Side-chain substitutions in a minibinder for a bacterial cupin

The target is a bacterial cupin type-2 domain-containing protein.

Target sequence: MQVTTQETAQQTVVTVRPQEKLATVQHLPYFIGLSAATAGTRGLAMHLVVVPPGGRGEPHVHVGYETGIYILEGRIETRYGPGLAESVINEPGDFVFIPPGVPHQPVNLSATEPARAVIARNDANEADRVVPYDPREASASQ

Starting binder sequence: GIRVQAWEYEGETFISVYLDEIDEVTEEDFEEAKRLLKEMSEEEGLEEEYELYLEYLKEKIKHIIGDSQIVISKSILENWLNQ

Predicted complex (target, then binder):
């Protein structure tokens, strides 16, 4: 058996440096961290997101995976639920869990300072299953 | 309305174009965004980047529905142009 060919197709420690991988996701700057594309992960995504002063993310739903958030800096109003009618204020040091299927939107409460958070998801290709959410359609049944 | 704000993060200047209480972007909204982007680019010493920033604004503003923002920086444009 050629153990070397299978086992020496070696996994190494992969470092992704956020300053090199800036993208825009949901109208927010993302430093793309760990994913199938960047690190060969199989069930993990982890990124740094920046919410501009007075800015907000696009309302959305994650289909079939969980989202964990750790607030590094700033104050974020996390709007959630049908019609985005529920909210909570998240501050640095908070851990936030968003179940799959729950509509949500982050809003930066500072008009002058950016907010920062790490996001983690148990899906290595999560971008394929983010669904925009229109809270007006939930309220306007015609 | 349209607001434009510059902000700094880790040594890089970002410019945000905010679309407040706008359901659909009109030609008048776009002309205001263009004017404010030009002014902000000049204030931040980014005159040489303005034409590319304007191209990015033109492309992204087409896809905005409701209150949102377009965030622009050299790094964001570099990523955009290399796709």

Every structure and every change in binding described here is computed, not measured.

The first design is E12D/S68I/V71I/N79A, and its predicted consequence for binding is a large loss. Strand residue I68 packs against the target's H27, R56 and E58, and I71 reaches target P52 as well as P29. However, A79 in the third helix keeps little of asparagine's contact with target L22, and the binder's D23 loses its salt bridge to target R136. Position 12 stays off the interface. The losses may outweigh the added packing, and the starting design remains the running best.

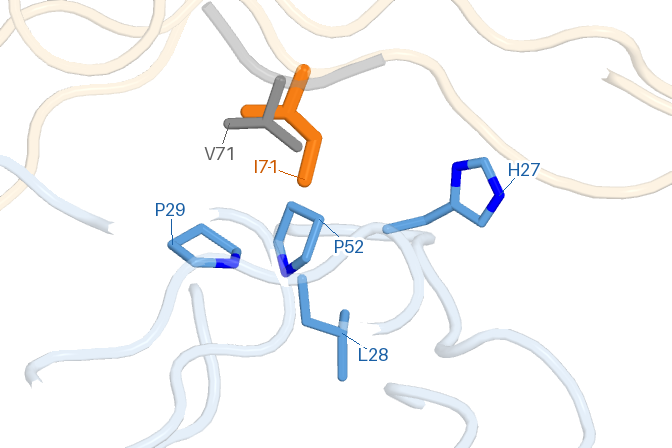
V71I near target H27, L28, P29 and P52, with the old side chain in gray, the new one in orange and target residues in blue. Dashes in these pictures mark polar contacts in a single prediction; the text counts only contacts that most of the models share.

With E10G/F14M/Q69H/S75G, the binder is expected to bind far less avidly. In the second strand, M14 lies against target P29, whereas phenylalanine lay against L22. H69 keeps glutamine's hydrogen bonds to the backbone of target H27 and R56 and adds packing. The glycines replace residues that hardly reached the target, so the contacts offer little explanation, though glycine at 75 could destabilize its helix.

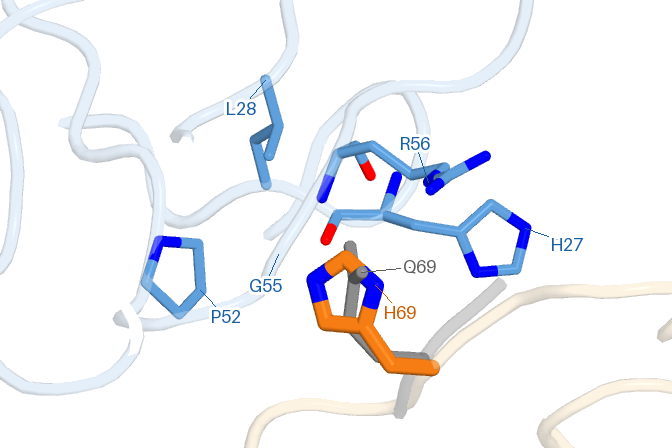
Q69H beside target H27, P52, G55 and R56.

Introduce R3I/L19I/D20I/Y56V and what you get is a steep predicted decline, with no reliable placement of the binder on the target. Isoleucine cannot make the salt bridge that strand residue D20 formed with target R56. The binder's R3 and Y56 only grazed the target and L19 had no stable contact, but any of these substitutions could contribute.

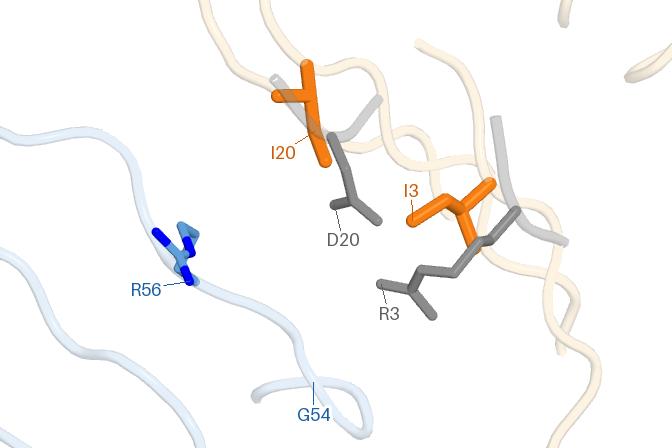
R3I and D20I with target G54 and R56.

With Q5I/E10L/D23N/N79D applied, modelled binding is greatly reduced. In the first strand, I5 cannot replace glutamine's hydrogen bond to the backbone of target A111. Neutral N23 gives up the salt bridge to target R136, D79 loses contact with target L22, and L10 merely brushes target Q19. A new hydrogen bond from the binder's R3 to the backbone of target G54 apparently cannot compensate.

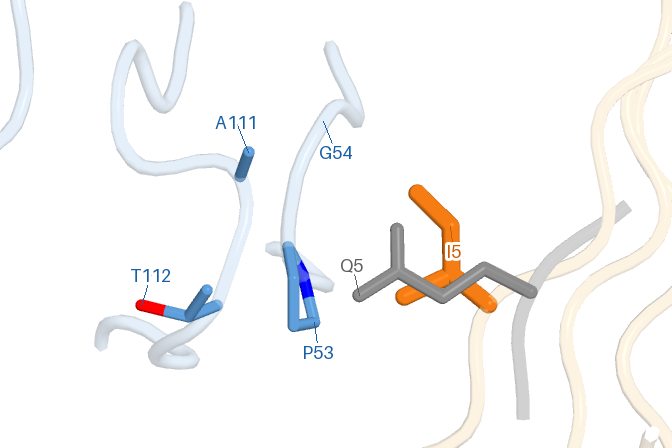
Q5I near target P53, G54, A111 and T112.

For S16T, the predicted consequence is essentially no difference. Serine and threonine both sit at the edge of target P52, so the extra methyl group finds little to do in this strand position. The binder's N79 picks up a hydrogen bond to the backbone of target L22, to no evident benefit. The starting design is still the running best.

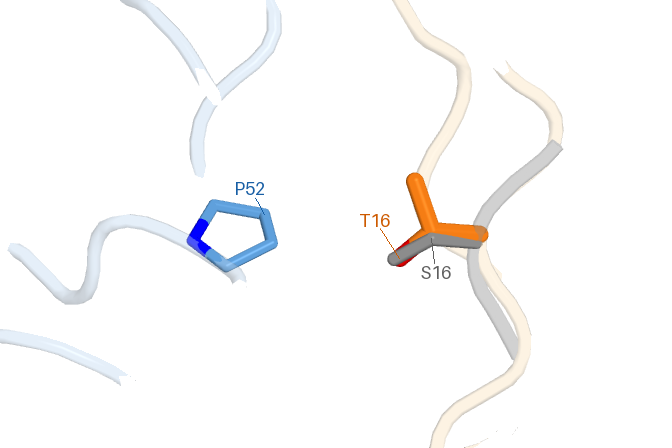
S16T next to target P52.

With F14W/I64V/I65F/D67N, the binder is predicted to bind more avidly. W14 leaves target L22 for P29 and F31, whose rings are natural partners for a broad indole. In the loop, V64 loses isoleucine's contact with target H27, and F65 has no lasting contact. N67 packs against target R56 as aspartate did. Elsewhere, the binder's V71 reaches target P52 and N79 bonds to the backbone of target L22. Tryptophan is a plausible source of the gain, but it is not tested alone. This design becomes the running best.

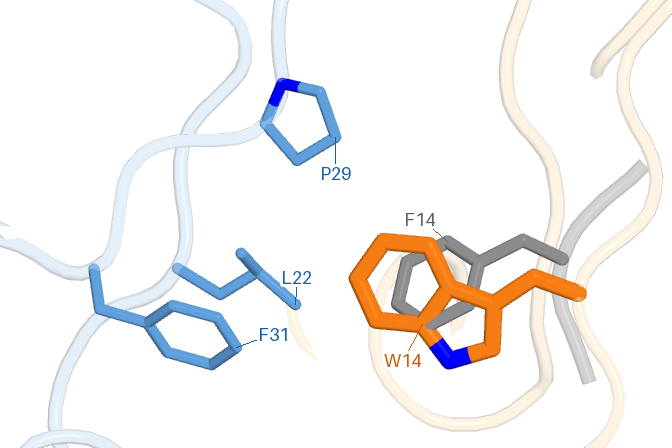
F14W among target L22, P29 and F31.

Introduce S68V and there is no real shift in predicted binding. Serine in the third strand donates or accepts a hydrogen bond with target H27, while valine packs against H27 and E58. A polar contact seems to be traded for a nonpolar one of similar worth, and S68 stays.

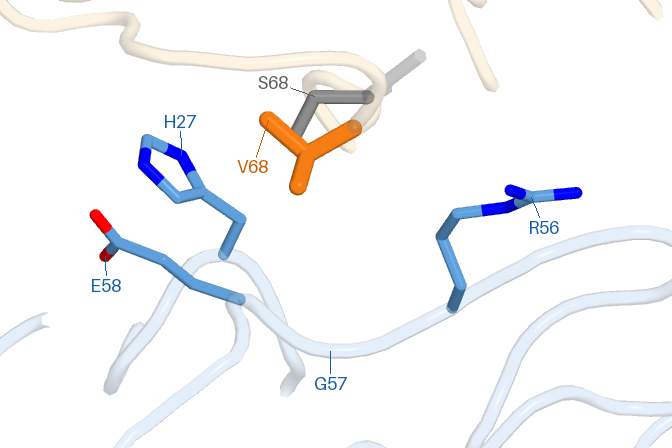
S68V with target H27, R56, G57 and E58.

With S75I applied, computed binding is roughly maintained. The helical serine only skims target L22, and the longer isoleucine rests against target Q19. A hydrocarbon may gain little from that polar neighbour, and the substitution is not kept.

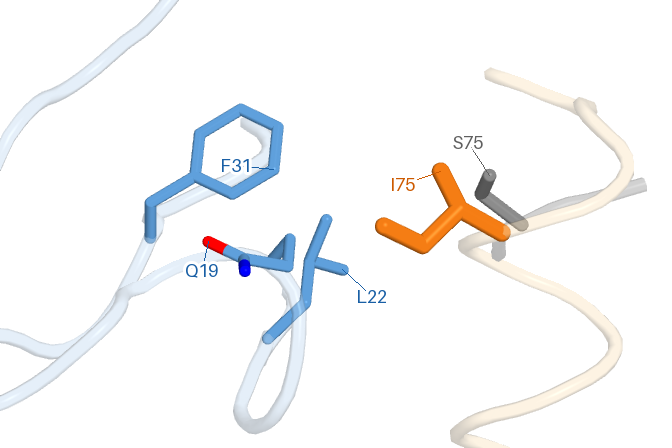
S75I near target Q19, L22 and F31.

W7I/F65Q/S75Y/N79Y brings a large predicted loss, and the complex can no longer be modelled with confidence. In the running best, strand residue W7 covers target V50, P52, P53 and P114, a nonpolar patch that isoleucine is probably too small to span. Y79 also removes the asparagine that bonds to the backbone of target L22. F65 and S75 had little contact to lose, though the individual effects cannot be separated.

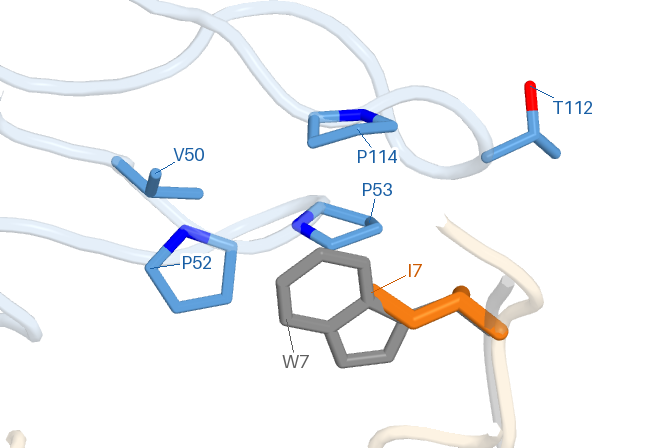
W7I laid onto the earlier design's pose, with target V50, P52, P53 and P114.

With Y56T alone, the binder is expected to bind much less avidly. This tyrosine in the binder's second helix makes only glancing contact with target T24, and threonine makes no steady contact at all. So small a difference does not explain the drop. The ring may support the binder's own fold, or the branched threonine may suit the helix poorly. Y56 stays.

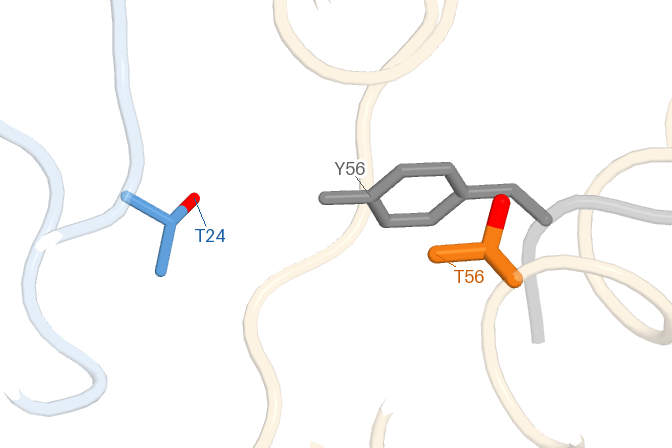
Y56T near target T24.

Introduce G66P and what you get is an improvement in predicted binding. Neither glycine nor proline holds a contact with the target from this loop position. Next door, however, the binder's F65 now packs against target H27, R56 and G57, while S68 loses its hydrogen bond to H27. Proline restricts the backbone, so it probably holds the loop in a shape that presents the phenylalanine to the target. G66P joins the running best.

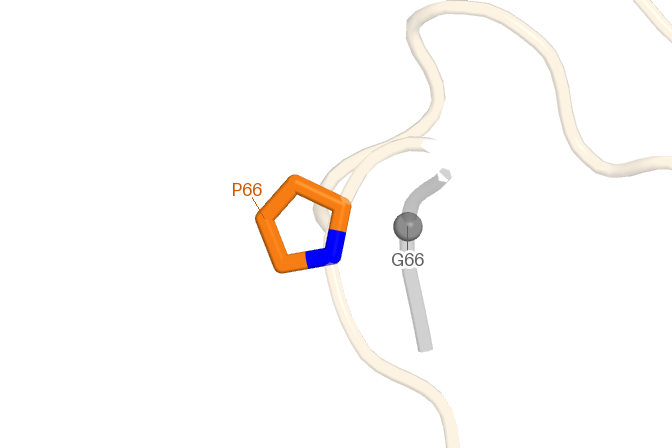
G66P, with no target residue close enough to be drawn.

With Q5M/W7Y/Y56I/V71D applied, predicted binding is sharply reduced, and no dependable pose emerges. M5 cannot make glutamine's bond to the backbone of target A111, and Y7 offers the proline-rich patch a smaller ring. I56 lacks the hydroxyl with which tyrosine now hydrogen bonds to target T24. D71 puts a charge where valine packed against target P29 and P52. Any of these could be costly.

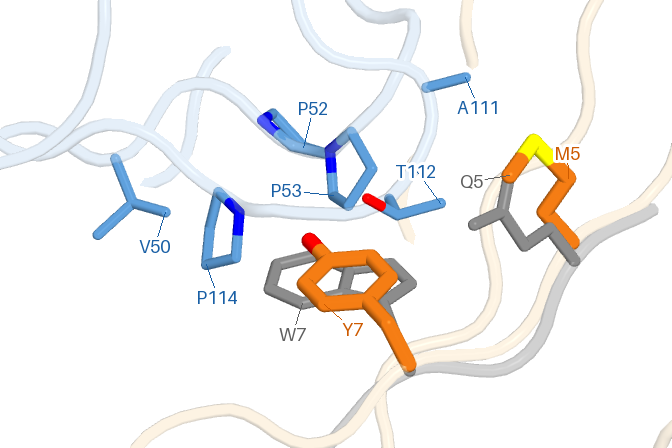
W7Y and Q5M with target V50, P52, P53, A111 and P114.

For Y9W/S16A/F65L/Q69M, the computed consequence is a large loss, with the binder's position left uncertain. Strand residue Y9 fitted against target F31, V50 and R116, where tryptophan may be too bulky. L65 removes the ring lying along target H27 and R56 through P59, and methionine cannot reproduce Q69's side-chain bonds to the backbone of target H27 and R56. S16 had very little contact to give up.

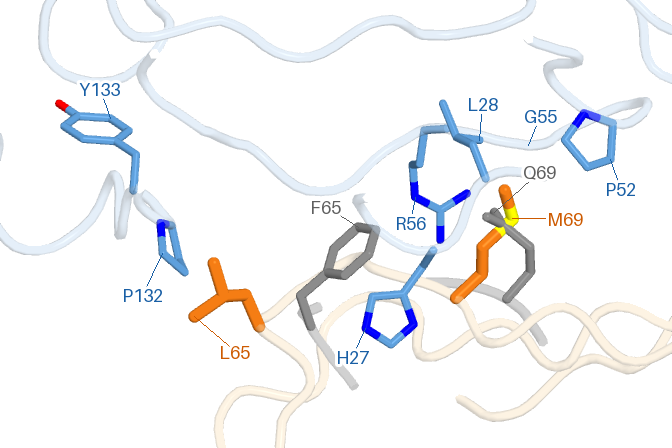
Q69M and F65L near target H27, P52, G55 and R56.

With S16R/Y56I/F65E/S75N, the binder is predicted to bind far less avidly, again without a trustworthy pose. E65 replaces a well-packed ring with a negative charge near target E58, and I56 forfeits the hydrogen bond to target T24. R16 may crowd the site beside target P52, while N75 alters a marginal contact with target L22.

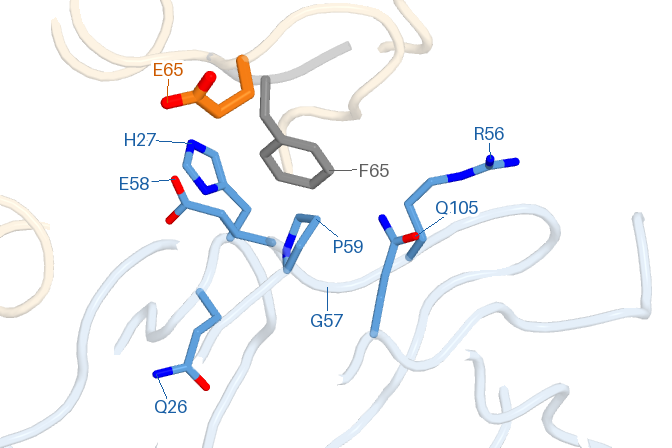
F65E laid onto the earlier design's pose, with target H27, R56, G57, E58 and P59.

Introduce Q5I/Y56L/Q69T/N79W and modelled binding declines steeply. I5 and L56 lose touch with the target, giving up hydrogen bonds to its A111 and T24. The shorter T69 still bonds to the backbone of target R56 but no longer reaches H27 or P52. W79 packs against target L22 and A23 but lacks asparagine's backbone bond. Extra nonpolar surface seems a poor exchange for these polar links.

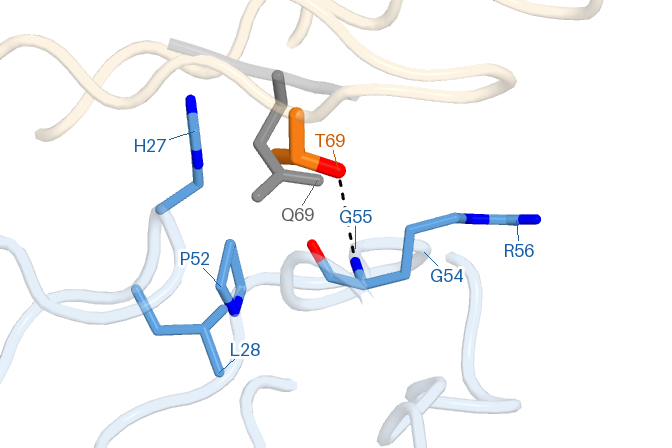
Q69T with target H27, P52, G55 and R56.

With F65E/N67Q/V71T/N79Q applied, predicted binding is reduced. E65 keeps contact with target H27 but covers less of the neighbouring loop and sits close to target E58, where like charges probably repel. Q67 and Q79 still pack against target R56 and L22, respectively, without the asparagines' hydrogen bonds. T71 and the unchanged Q69 both lose target P52. The binder's V64 gains packing against target H27, while H63 loses its backbone bond to that residue. The running best is unchanged.

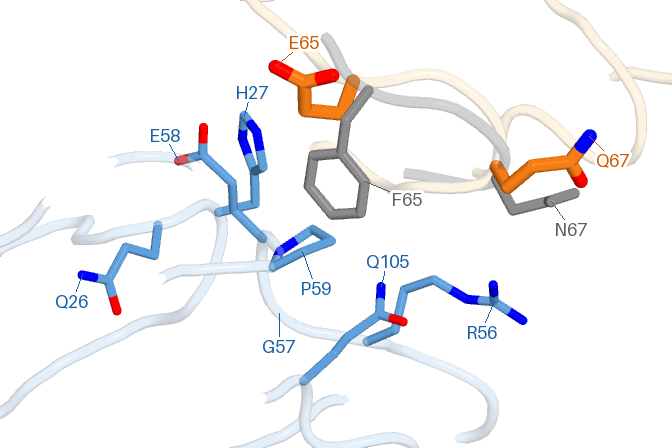
F65E and N67Q beside target H27, R56, G57, E58 and P59.

The best design overall carries F14W/I64V/I65F/G66P/D67N. It is predicted to bind far better than the starting design, and its interface is modelled with confidence.

Final binder sequence: GIRVQAWEYEGETWISVYLDEIDEVTEEDFEEAKRLLKEMSEEEGLEEEYELYLEYLKEKIKHVFPNSQIVISKSILENWLNQ

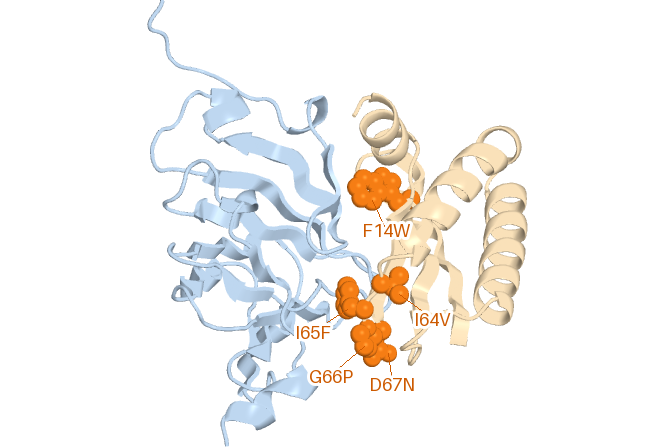
The final complex, with the target in pale blue, the binder in pale orange and side chains that differ from the start as orange spheres.

Against this target, the predictions favor aromatic and nonpolar side chains over its prolines and their neighbours. Binder W7 covers target V50, P52, P53 and P114, Y9 meets F31, V50 and R116, and W14 lies on P29 and F31. Binder V71 sits against target P29 and P52, and I76 against L22. They also favor phenylalanine at binder position 65, along target H27 and R56 through P59, with proline at 66 apparently holding it in place.

Around that packing, the favored design hydrogen bonds to the target's backbone: binder Q5 to A111, Y18 to P53, Q69 to H27 and R56, and N79 to L22. Binder H63 and N67 add backbone bonds with target H27 and R56. Tyrosine is preferred at binder position 56, by target T24, while the modest substitutions tried alone at 16, 68 and 75 make little difference.

The predictions argue against threonine at binder position 56. More tentatively, since these changes came in groups, they discourage shrinking W7, placing a negative charge at 65 or 71, and trading the hydrogen-bonding side chains at 5, 69 and 79 for nonpolar ones.